Improving a helical minibinder against ribonuclease VapC

The starting design is an 85-residue minibinder with three helices, two of which lie against the target, ribonuclease VapC.

Target sequence: MIVDTSALFAILLHEPEGLRFRSLIAKAHTPRISAGSVVELQAVLTRRFNGELDDEADELLAASRLVIVPVTGDQALIGREAYRRYGIGTGHRANLNFGDCFAYALARATGEPLLFKGDDFTHTDVPRVIG

Starting binder sequence: MSEEEQRRAFRRLRRRASRAYFSAFEGEGESPEEVARRLEEQVRAFWEAVREMGFSPEILREARELALRLRRSALAYLEELRERR

Predicted complex (target, then binder):
């Protein structure tokens, strides 16, 4: 299971999907997050929430036992191609932003399904976590 | 309390409430109904603590919105579990 930042925000903001996502992460044998996604998490916490949720995010990361996976050169090339195919400005329906490409690359590199909120990754070739 | 002091108190209350809410959610081996009851208890406790603080109307509005979101999140999870039966 690869965890995208959108799933973590669904938990942090108490969105309707939030408790389901928290349960799925807790049940996963080895929930993983890209190191790039961890940086994206803080960029959004700072830019959109003025750091108001930083303590809650720290607690969520600690409780979730997410394995932070380094971004490898192979992942960088996969993420680069993902942006070329699906990125903002391509006209593709997925409309992935910079941060989304790290979660995509890790899911493609591992062959593991991606846990995410919304529709963006639905229009890509990475499988969605079911449950 | 000044507005800044009220903001700090609200942030501490919100953080405590979030911790208690997820702790109540993470109980093992319990029915969806028991989980929902524990989550509602935490929402009620949060709102009661907020009422005692004498917060400004702006902070009370934020607290009310959070309480509603916590309730909706708990209901959504319960409905999803019932659909899988």

All the structures and binding effects described here come from computation, not from measurement.

Helix 1 of the binder presents a row of arginines to an acidic stretch of the target: R11 pairs with target E52, R14 with E56, R15 with D55 and R19 with E59. Further along, binder Y21, F22 and F25 cover a patch formed by target I11, H14, L19 and R22, and binder E26 forms a salt bridge with that arginine.

On helix 3, binder L70, S73 and A76 follow the target's H14, E15 and P16 loop. Binder Y77 rests on target L19 and R20, binder E80 pairs with R20, and binder R84 hydrogen bonds to the backbone of target G131.

Each variant is built on the baseline, the best design so far, and compared with it. Substitutions always refer to the binder.

1. R11->D/R14->A/R69->M/E80->D is expected to be a much weaker binder than the starting design. No reliable pose emerges, so only the old contacts can guide us. Binder R11 and R14 paired with target E52 and E56; aspartate brings a negative charge to that acidic surface, and alanine cannot reach it. This is a plausible cause, though the two helix 3 substitutions may contribute.

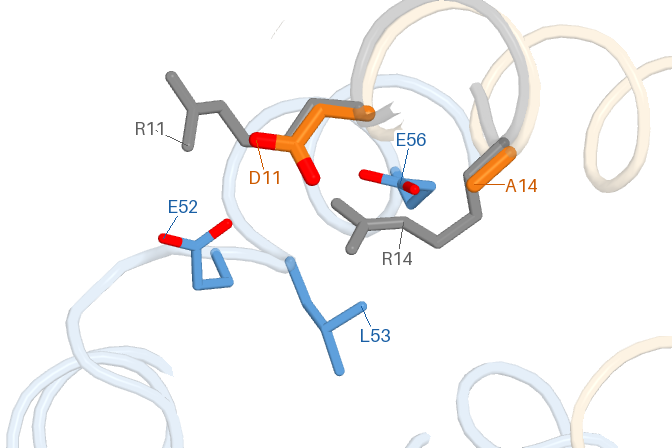
R14->A and R11->D near target E52, L53 and E56, with the variant laid onto the earlier pose; old side chains are gray, new ones orange and target residues blue. These views use one predicted model apiece and draw its polar contacts as dashes; the text counts only contacts that most of the models share.

2. E26->D is expected to be a stronger binder, and it becomes the baseline. The salt bridge to target R22 survives with a side chain one carbon shorter, and neighboring binder F25 gains contact with target S23. Aspartate may hold the same charge pair with less flexibility while letting this end of helix 1 settle closer.

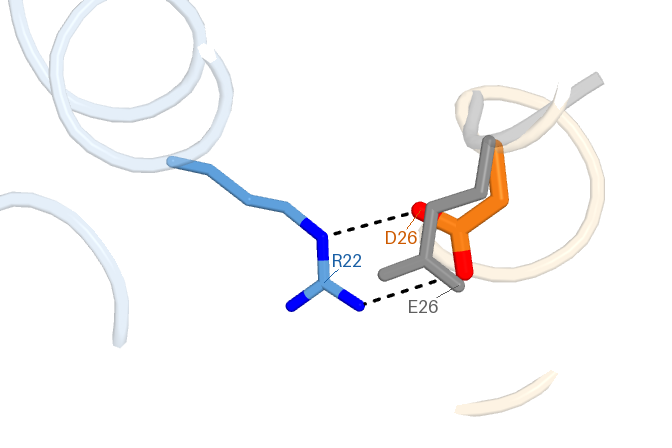
E26->D beside target R22.

3. With F22->Y, the design is expected to be a much weaker binder. The phenylalanine lay against target I11, H14, L19 and R22. Tyrosine keeps I11 and H14 but leaves L19, shifting toward E56 and L60 and hydrogen bonding to the backbone of target L12. A hydroxyl is costly to bury, and the new bond apparently does not repay that cost or the rearrangement.

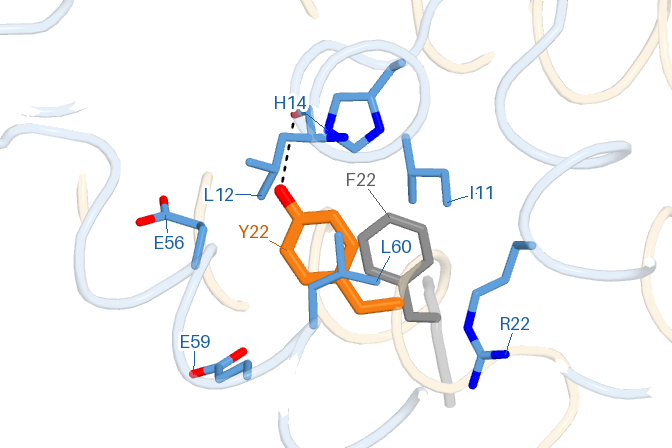
F22->Y among target I11, L12, H14, R22, E56, E59 and L60, with the old binder laid onto the new pose.

4. R14->M/R69->H/L70->T/E80->Q is also expected to be a much weaker binder, and its placement is uncertain. In the baseline, binder R14 bridges to target E52 and E56, R69 hydrogen bonds to the backbone of target L13, both R69 and L70 touch target H14, and E80 pairs with target R20. The replacements are neutral or shorter, and their separate effects cannot be told apart.

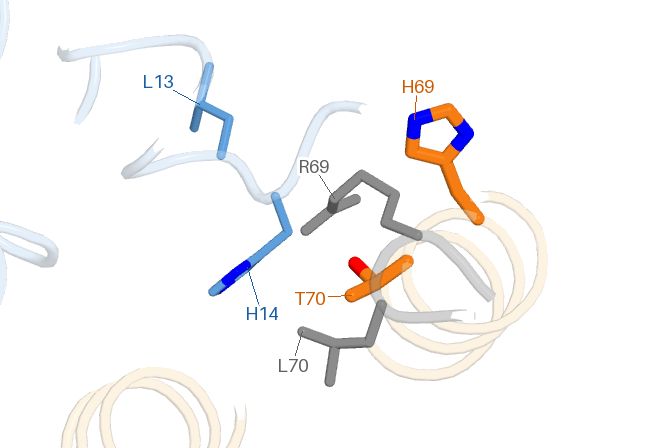
R69->H and L70->T near target L13 and H14.

5. S18->T, which adds just a methyl group, is expected to be a much weaker binder. The serine in helix 1 only grazes target H14 and E56. Threonine presses on both, while binder R15 loses its packing against E56. The likely reading is that this spot has little spare room, and a branched side chain disturbs its neighbors.

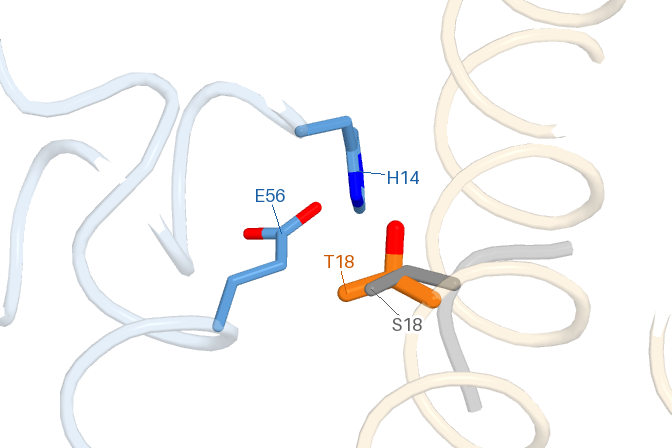
S18->T with target H14 and E56.

6. The variant R19->A/L39->Y/R84->M is expected to be a much weaker binder. Alanine gives up the salt bridge to target E59, and methionine gives up the hydrogen bond and packing at target G131. Tyrosine reaches from helix 2 to target L19 more fully than leucine did, but that added contact does not appear to make up for the losses.

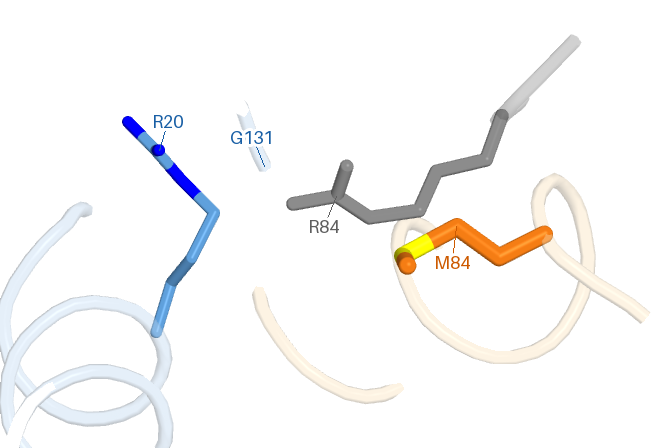
R84->M near target R20 and G131.

7. For E28->P/R69->H/S73->I/E80->R, the expectation is a much weaker binder, with no dependable pose. Binder E28 sits in a loop and made no lasting contact. Isoleucine cannot reproduce the hydrogen bond from S73 to the backbone of target E15, histidine may fall short of target L13, and arginine at 80 would face the like charge of target R20. Any of these could matter.

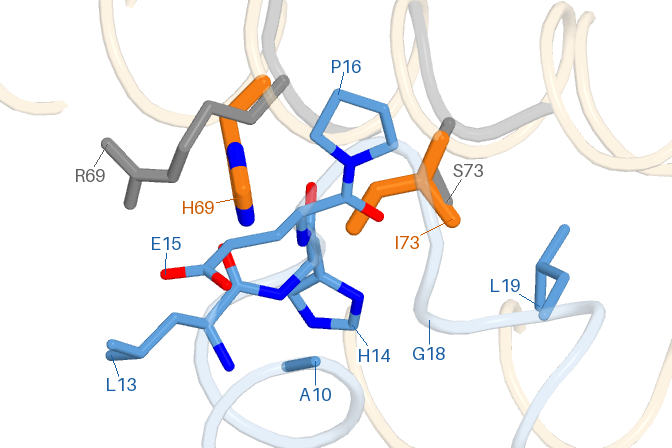
S73->I and R69->H near target A10, L13, H14, E15, P16, G18 and L19, with the variant laid onto the earlier pose.

8. Y21->I is expected to bind about as well as the baseline, which stays in place. The tyrosine covered target H14 and L19, whereas isoleucine only brushes L19. Binder R14 and S18 gain packing on target E56, as does binder R19 on E59; binder R15 loses its packing on E56 and S73 its backbone hydrogen bond. These shifts seem to cancel, suggesting that the ring is not essential here.

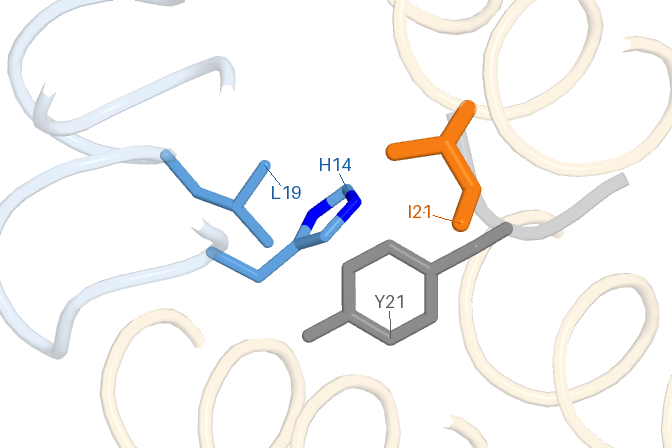
Y21->I beside target H14 and L19.

9. Combining F22->I/L70->Y/R84->M is expected to give a much weaker binder. Isoleucine leaves target I11, H14 and L19 for E56, E59 and L60. Tyrosine at 70 still touches target H14, and methionine at 84 still touches G131 but without the hydrogen bond. Losing the flat ring at 22 is a reasonable suspect, although this variant does not isolate it.

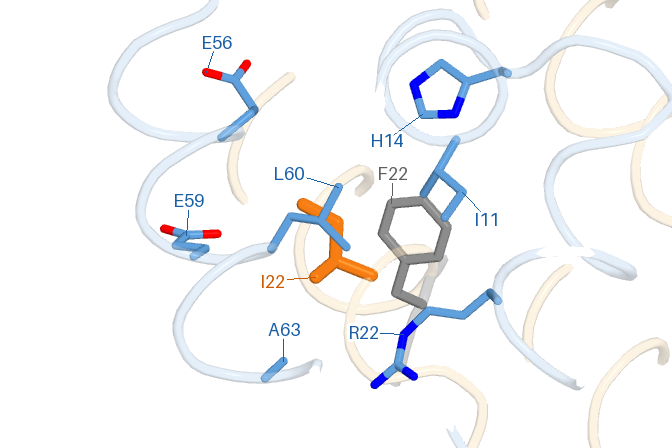
F22->I among target I11, H14, R22, E56, E59, L60 and A63.

10. R16->E/E80->V/R84->Q is expected to be a stronger binder, and all three substitutions are carried forward. Binder position 16 makes no steady contact before or after. Valine stays against target R20 without a salt bridge, glutamine only skims target G131, and binder L66 gains contact with target H14. The polar links at the end of helix 3 thus seem dispensable, but the contacts do not clearly explain the gain. In this new baseline, binder F22 lies against target I11, E56, E59 and L60, and binder Y21 reaches target I11 and the backbone of L19.

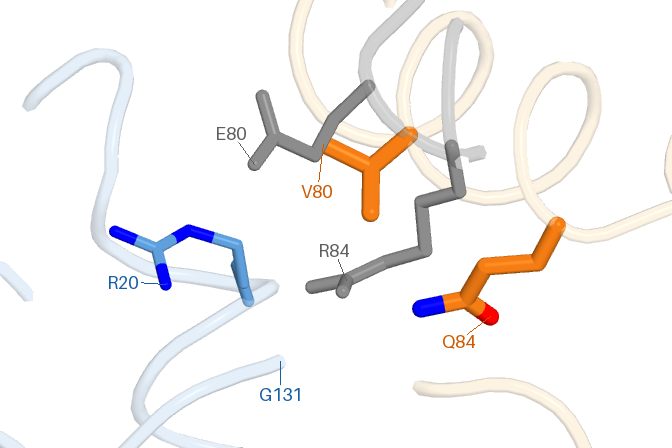
E80->V and R84->Q with target R20 and G131.

11. R15->N/Y21->T/F22->M/Y77->N is expected to be a much weaker binder, and it finds no convincing pose. It removes the salt bridge from binder R15 to target D55 together with three aromatic rings, including that of Y77, which spanned target L19, R20 and S23. The smaller or more flexible replacements probably cover too little of the surface.

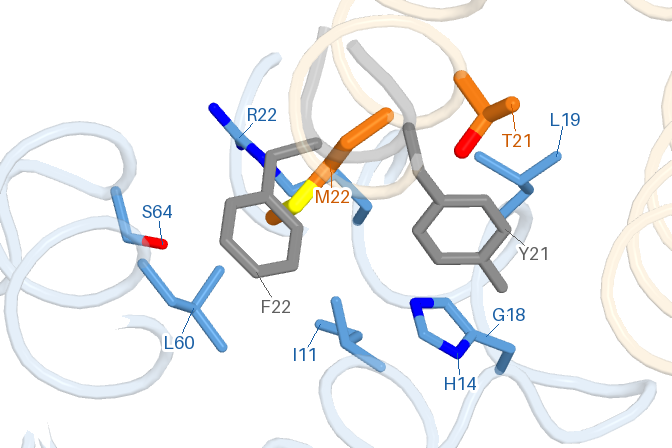
F22->M and Y21->T near target I11, H14, G18, L19, R22, L60 and S64, with the variant laid onto the earlier pose.

12. A much weaker binder is expected from F22->R/F25->E/R37->E. Arginine at 22 keeps contact with target I11 and L60 and adds a salt bridge to E59. Glutamate at 25, however, abandons target R22, S23 and A26, and binder Y21 loses much of its hold. Position 37, on helix 2, stays out of contact. A new charge pair appears to be a poor trade for nonpolar packing here.

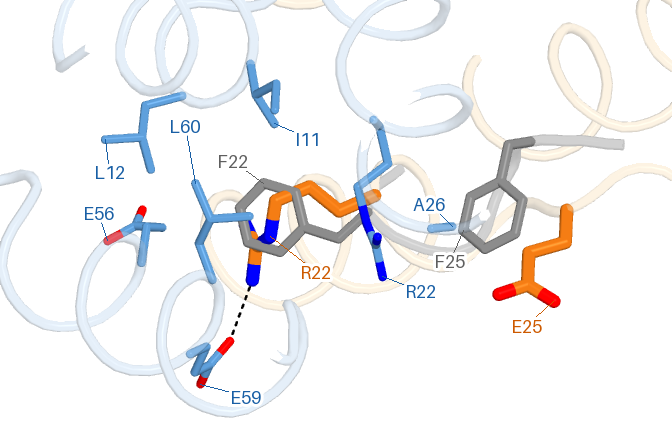
F22->R and F25->E among target I11, L12, R22, A26, E56, E59 and L60.

13. R19->E on its own is expected to be a much weaker binder. The salt bridge to target E59 becomes a close approach between two negative charges. Nearby, binder F22 moves toward target H14, L19 and R22, and binder Y21 loses target I11 and its backbone hydrogen bond. Repulsion in place of attraction is the simplest explanation, and it agrees with the loss when alanine occupied this position in variant 6.

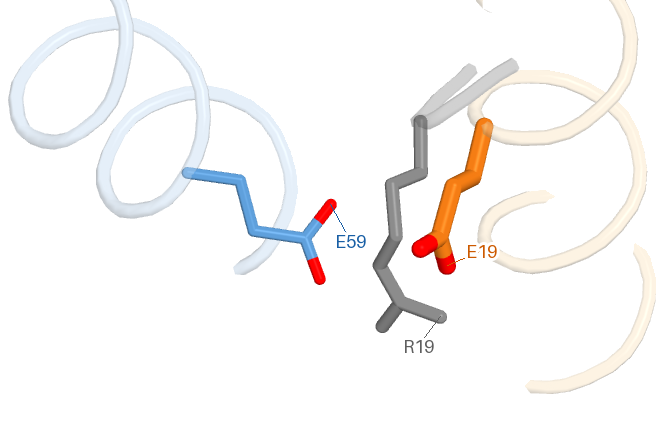
R19->E beside target E59.

14. R15->K/F22->Y/L66->Q/Q84->M is expected to be a much weaker binder, with no trustworthy placement. Lysine retains the charge that paired with target D55 but lacks arginine's broad, flat tip, and glutamine puts a polar group where binder L66 met target H14. Position 84 had little contact to lose. Tyrosine at 22 was unfavorable alone in variant 3 and may account for much of this result.

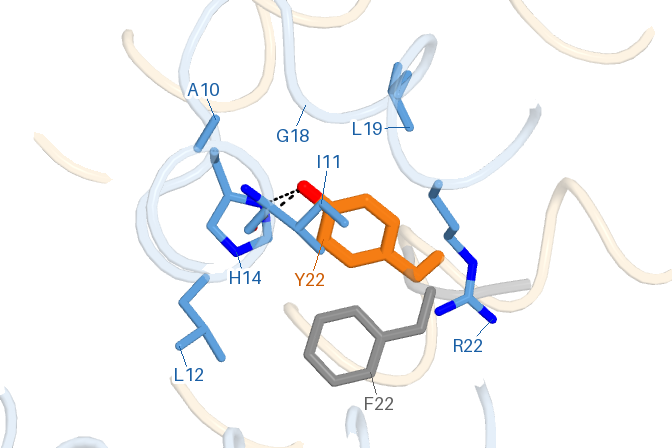
F22->Y among target A10, I11, L12, H14, G18, L19 and R22.

15. S18->T, now made on the current baseline, is again expected to be a much weaker binder. Here the serine hydrogen bonds to target H14. Threonine keeps that bond and adds packing on H14 and E56, and binder F25 gains target L19, but binder Y21 loses target I11, H14 and its bond to the L19 backbone. The same result in two backgrounds supports the idea of crowding.

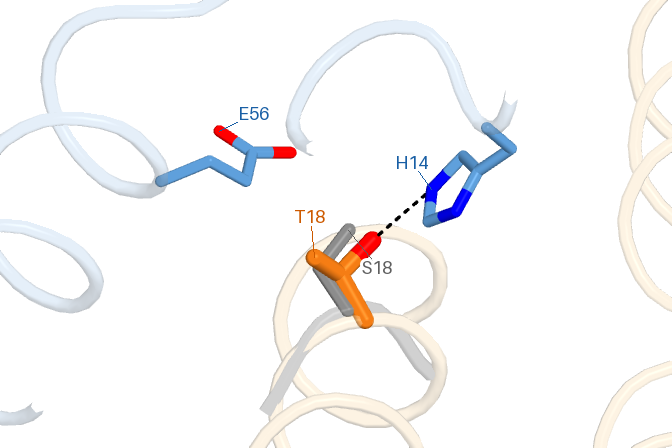
S18->T next to target H14 and E56.

16. The set F22->R/F25->E/Y77->L is expected to be a much weaker binder, and its pose is unresolved. It repeats the two charged replacements in helix 1 from variant 12 and also shrinks the helix 3 residue that lay across target L19, R20 and S23. Since that pair already appeared in a losing variant, little can be concluded about leucine at 77.

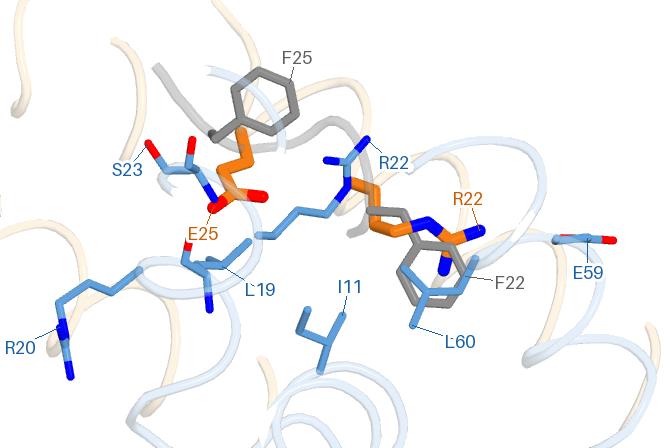
F22->R and F25->E near target I11, L19, R20, R22, S23, E59 and L60, with the variant laid onto the earlier pose.

17. Changing helix 3 with L70->E/R72->Q/S73->T/A76->L is expected to yield a much weaker binder, again without a settled pose. Binder R72 had no steady contact, but L70, S73 and A76 met target H14, the E15 backbone and P16, respectively. A charge at 70 and extra bulk at 73 and 76 may keep the helix from lying close to this loop.

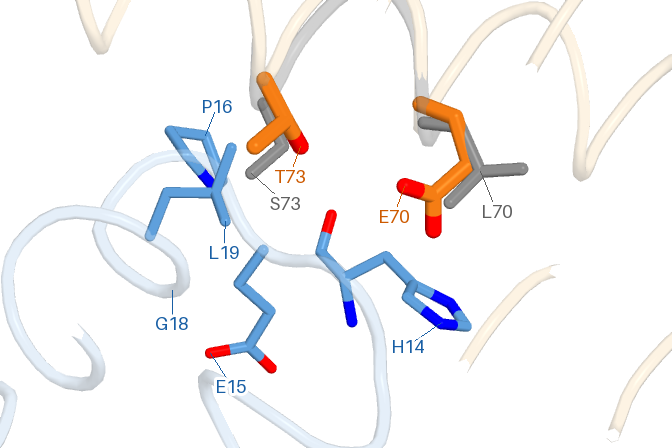
S73->T and L70->E near target H14, E15, P16, G18 and L19, with the variant laid onto the earlier pose.

18. F22->W/F25->E/L66->Y/A74->V is expected to be a much weaker binder. Tryptophan fits against target I11, R22, E59 and L60, tyrosine at 66 adds a hydrogen bond to target H14, and valine, like alanine, hardly reaches target L19. Glutamate at 25 again holds no contact, binder Y21 loses target I11 and its backbone bond, and binder D26 loses the salt bridge it makes to target K27 in the baseline. The larger rings do not seem to offset these losses.

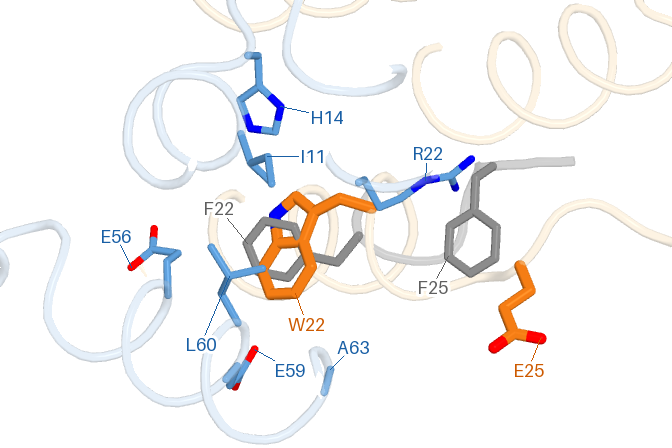
F22->W and F25->E among target I11, H14, R22, E56, E59, L60 and A63.

19. E3->Y/F10->Y/F25->A/L70->M is expected to be a stronger binder, and it becomes the baseline. Neither new tyrosine has a lasting target contact, and methionine takes over leucine's place on target H14. Alanine at 25 touches target L19 instead of R22, S23 and A26. Binder F22 trades target E56 for H14 and L19, and binder R7 gains a salt bridge to target E52, while binder Y21 loses I11 and its backbone bond. A smaller residue at 25 may let helix 1 reseat, but no one substitution can be credited.

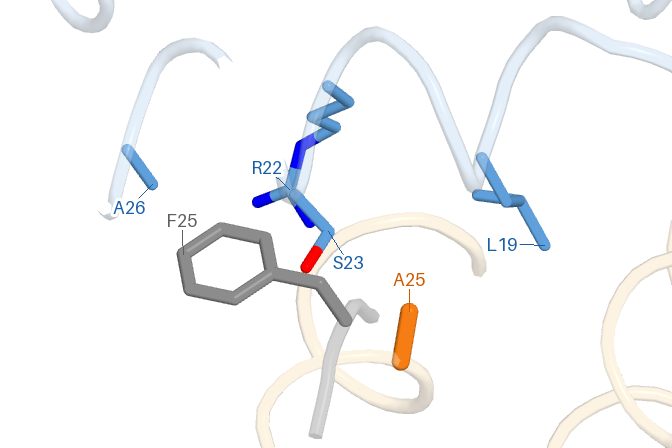
F25->A near target L19, R22, S23 and A26.

Variant 19 is the best design overall. It carries E3->Y/F10->Y/R16->E/F25->A/E26->D/L70->M/E80->V/R84->Q, has a confidently modelled interface, and is expected to be a much stronger binder than the starting design.

Final binder sequence: MSYEEQRRAYRRLRREASRAYFSAADGEGESPEEVARRLEEQVRAFWEAVREMGFSPEILREARELALRMRRSALAYLEVLREQR

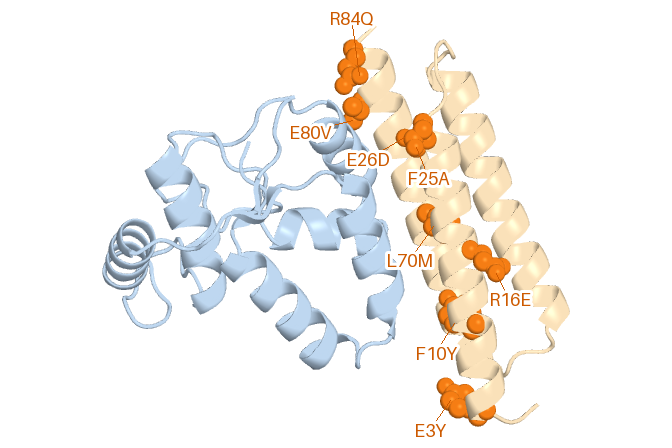
The final complex, with the target in pale blue, the binder in pale orange and the side chains that differ from the start as orange spheres.

What this target wants, according to the predictions, begins with positive charge opposite its E52, D55, E56 and E59. Binder arginines 7, 11, 14, 15 and 19 supply it, with the most direct evidence at 19. Acidic residues facing this stretch are best avoided; binder E62 still sits near target E52, and changing it is untested.

Over target I11, H14 and L19, the predictions favor phenylalanine at binder position 22, since every variant replacing it fared much worse. They also favor a small serine at 18 and aspartate at 26, opposite target R22. Position 21 tolerates isoleucine as well as tyrosine. Position 25 works with alanine or phenylalanine, whereas glutamate appeared only in losing variants.

On helix 3, the favored designs keep flexible nonpolar residues at 66 and 70 against target H14, arginine at 69 and serine at 73 for the loop's backbone, alanine at 76 against target P16, and tyrosine at 77 over target L19 and R20. These preferences are less certain because they come from combined substitutions, and the charges at 80 and 84 appear optional. Throughout, the predictions warn against adding bulk or polar groups to the snug center of the interface merely to gain another contact.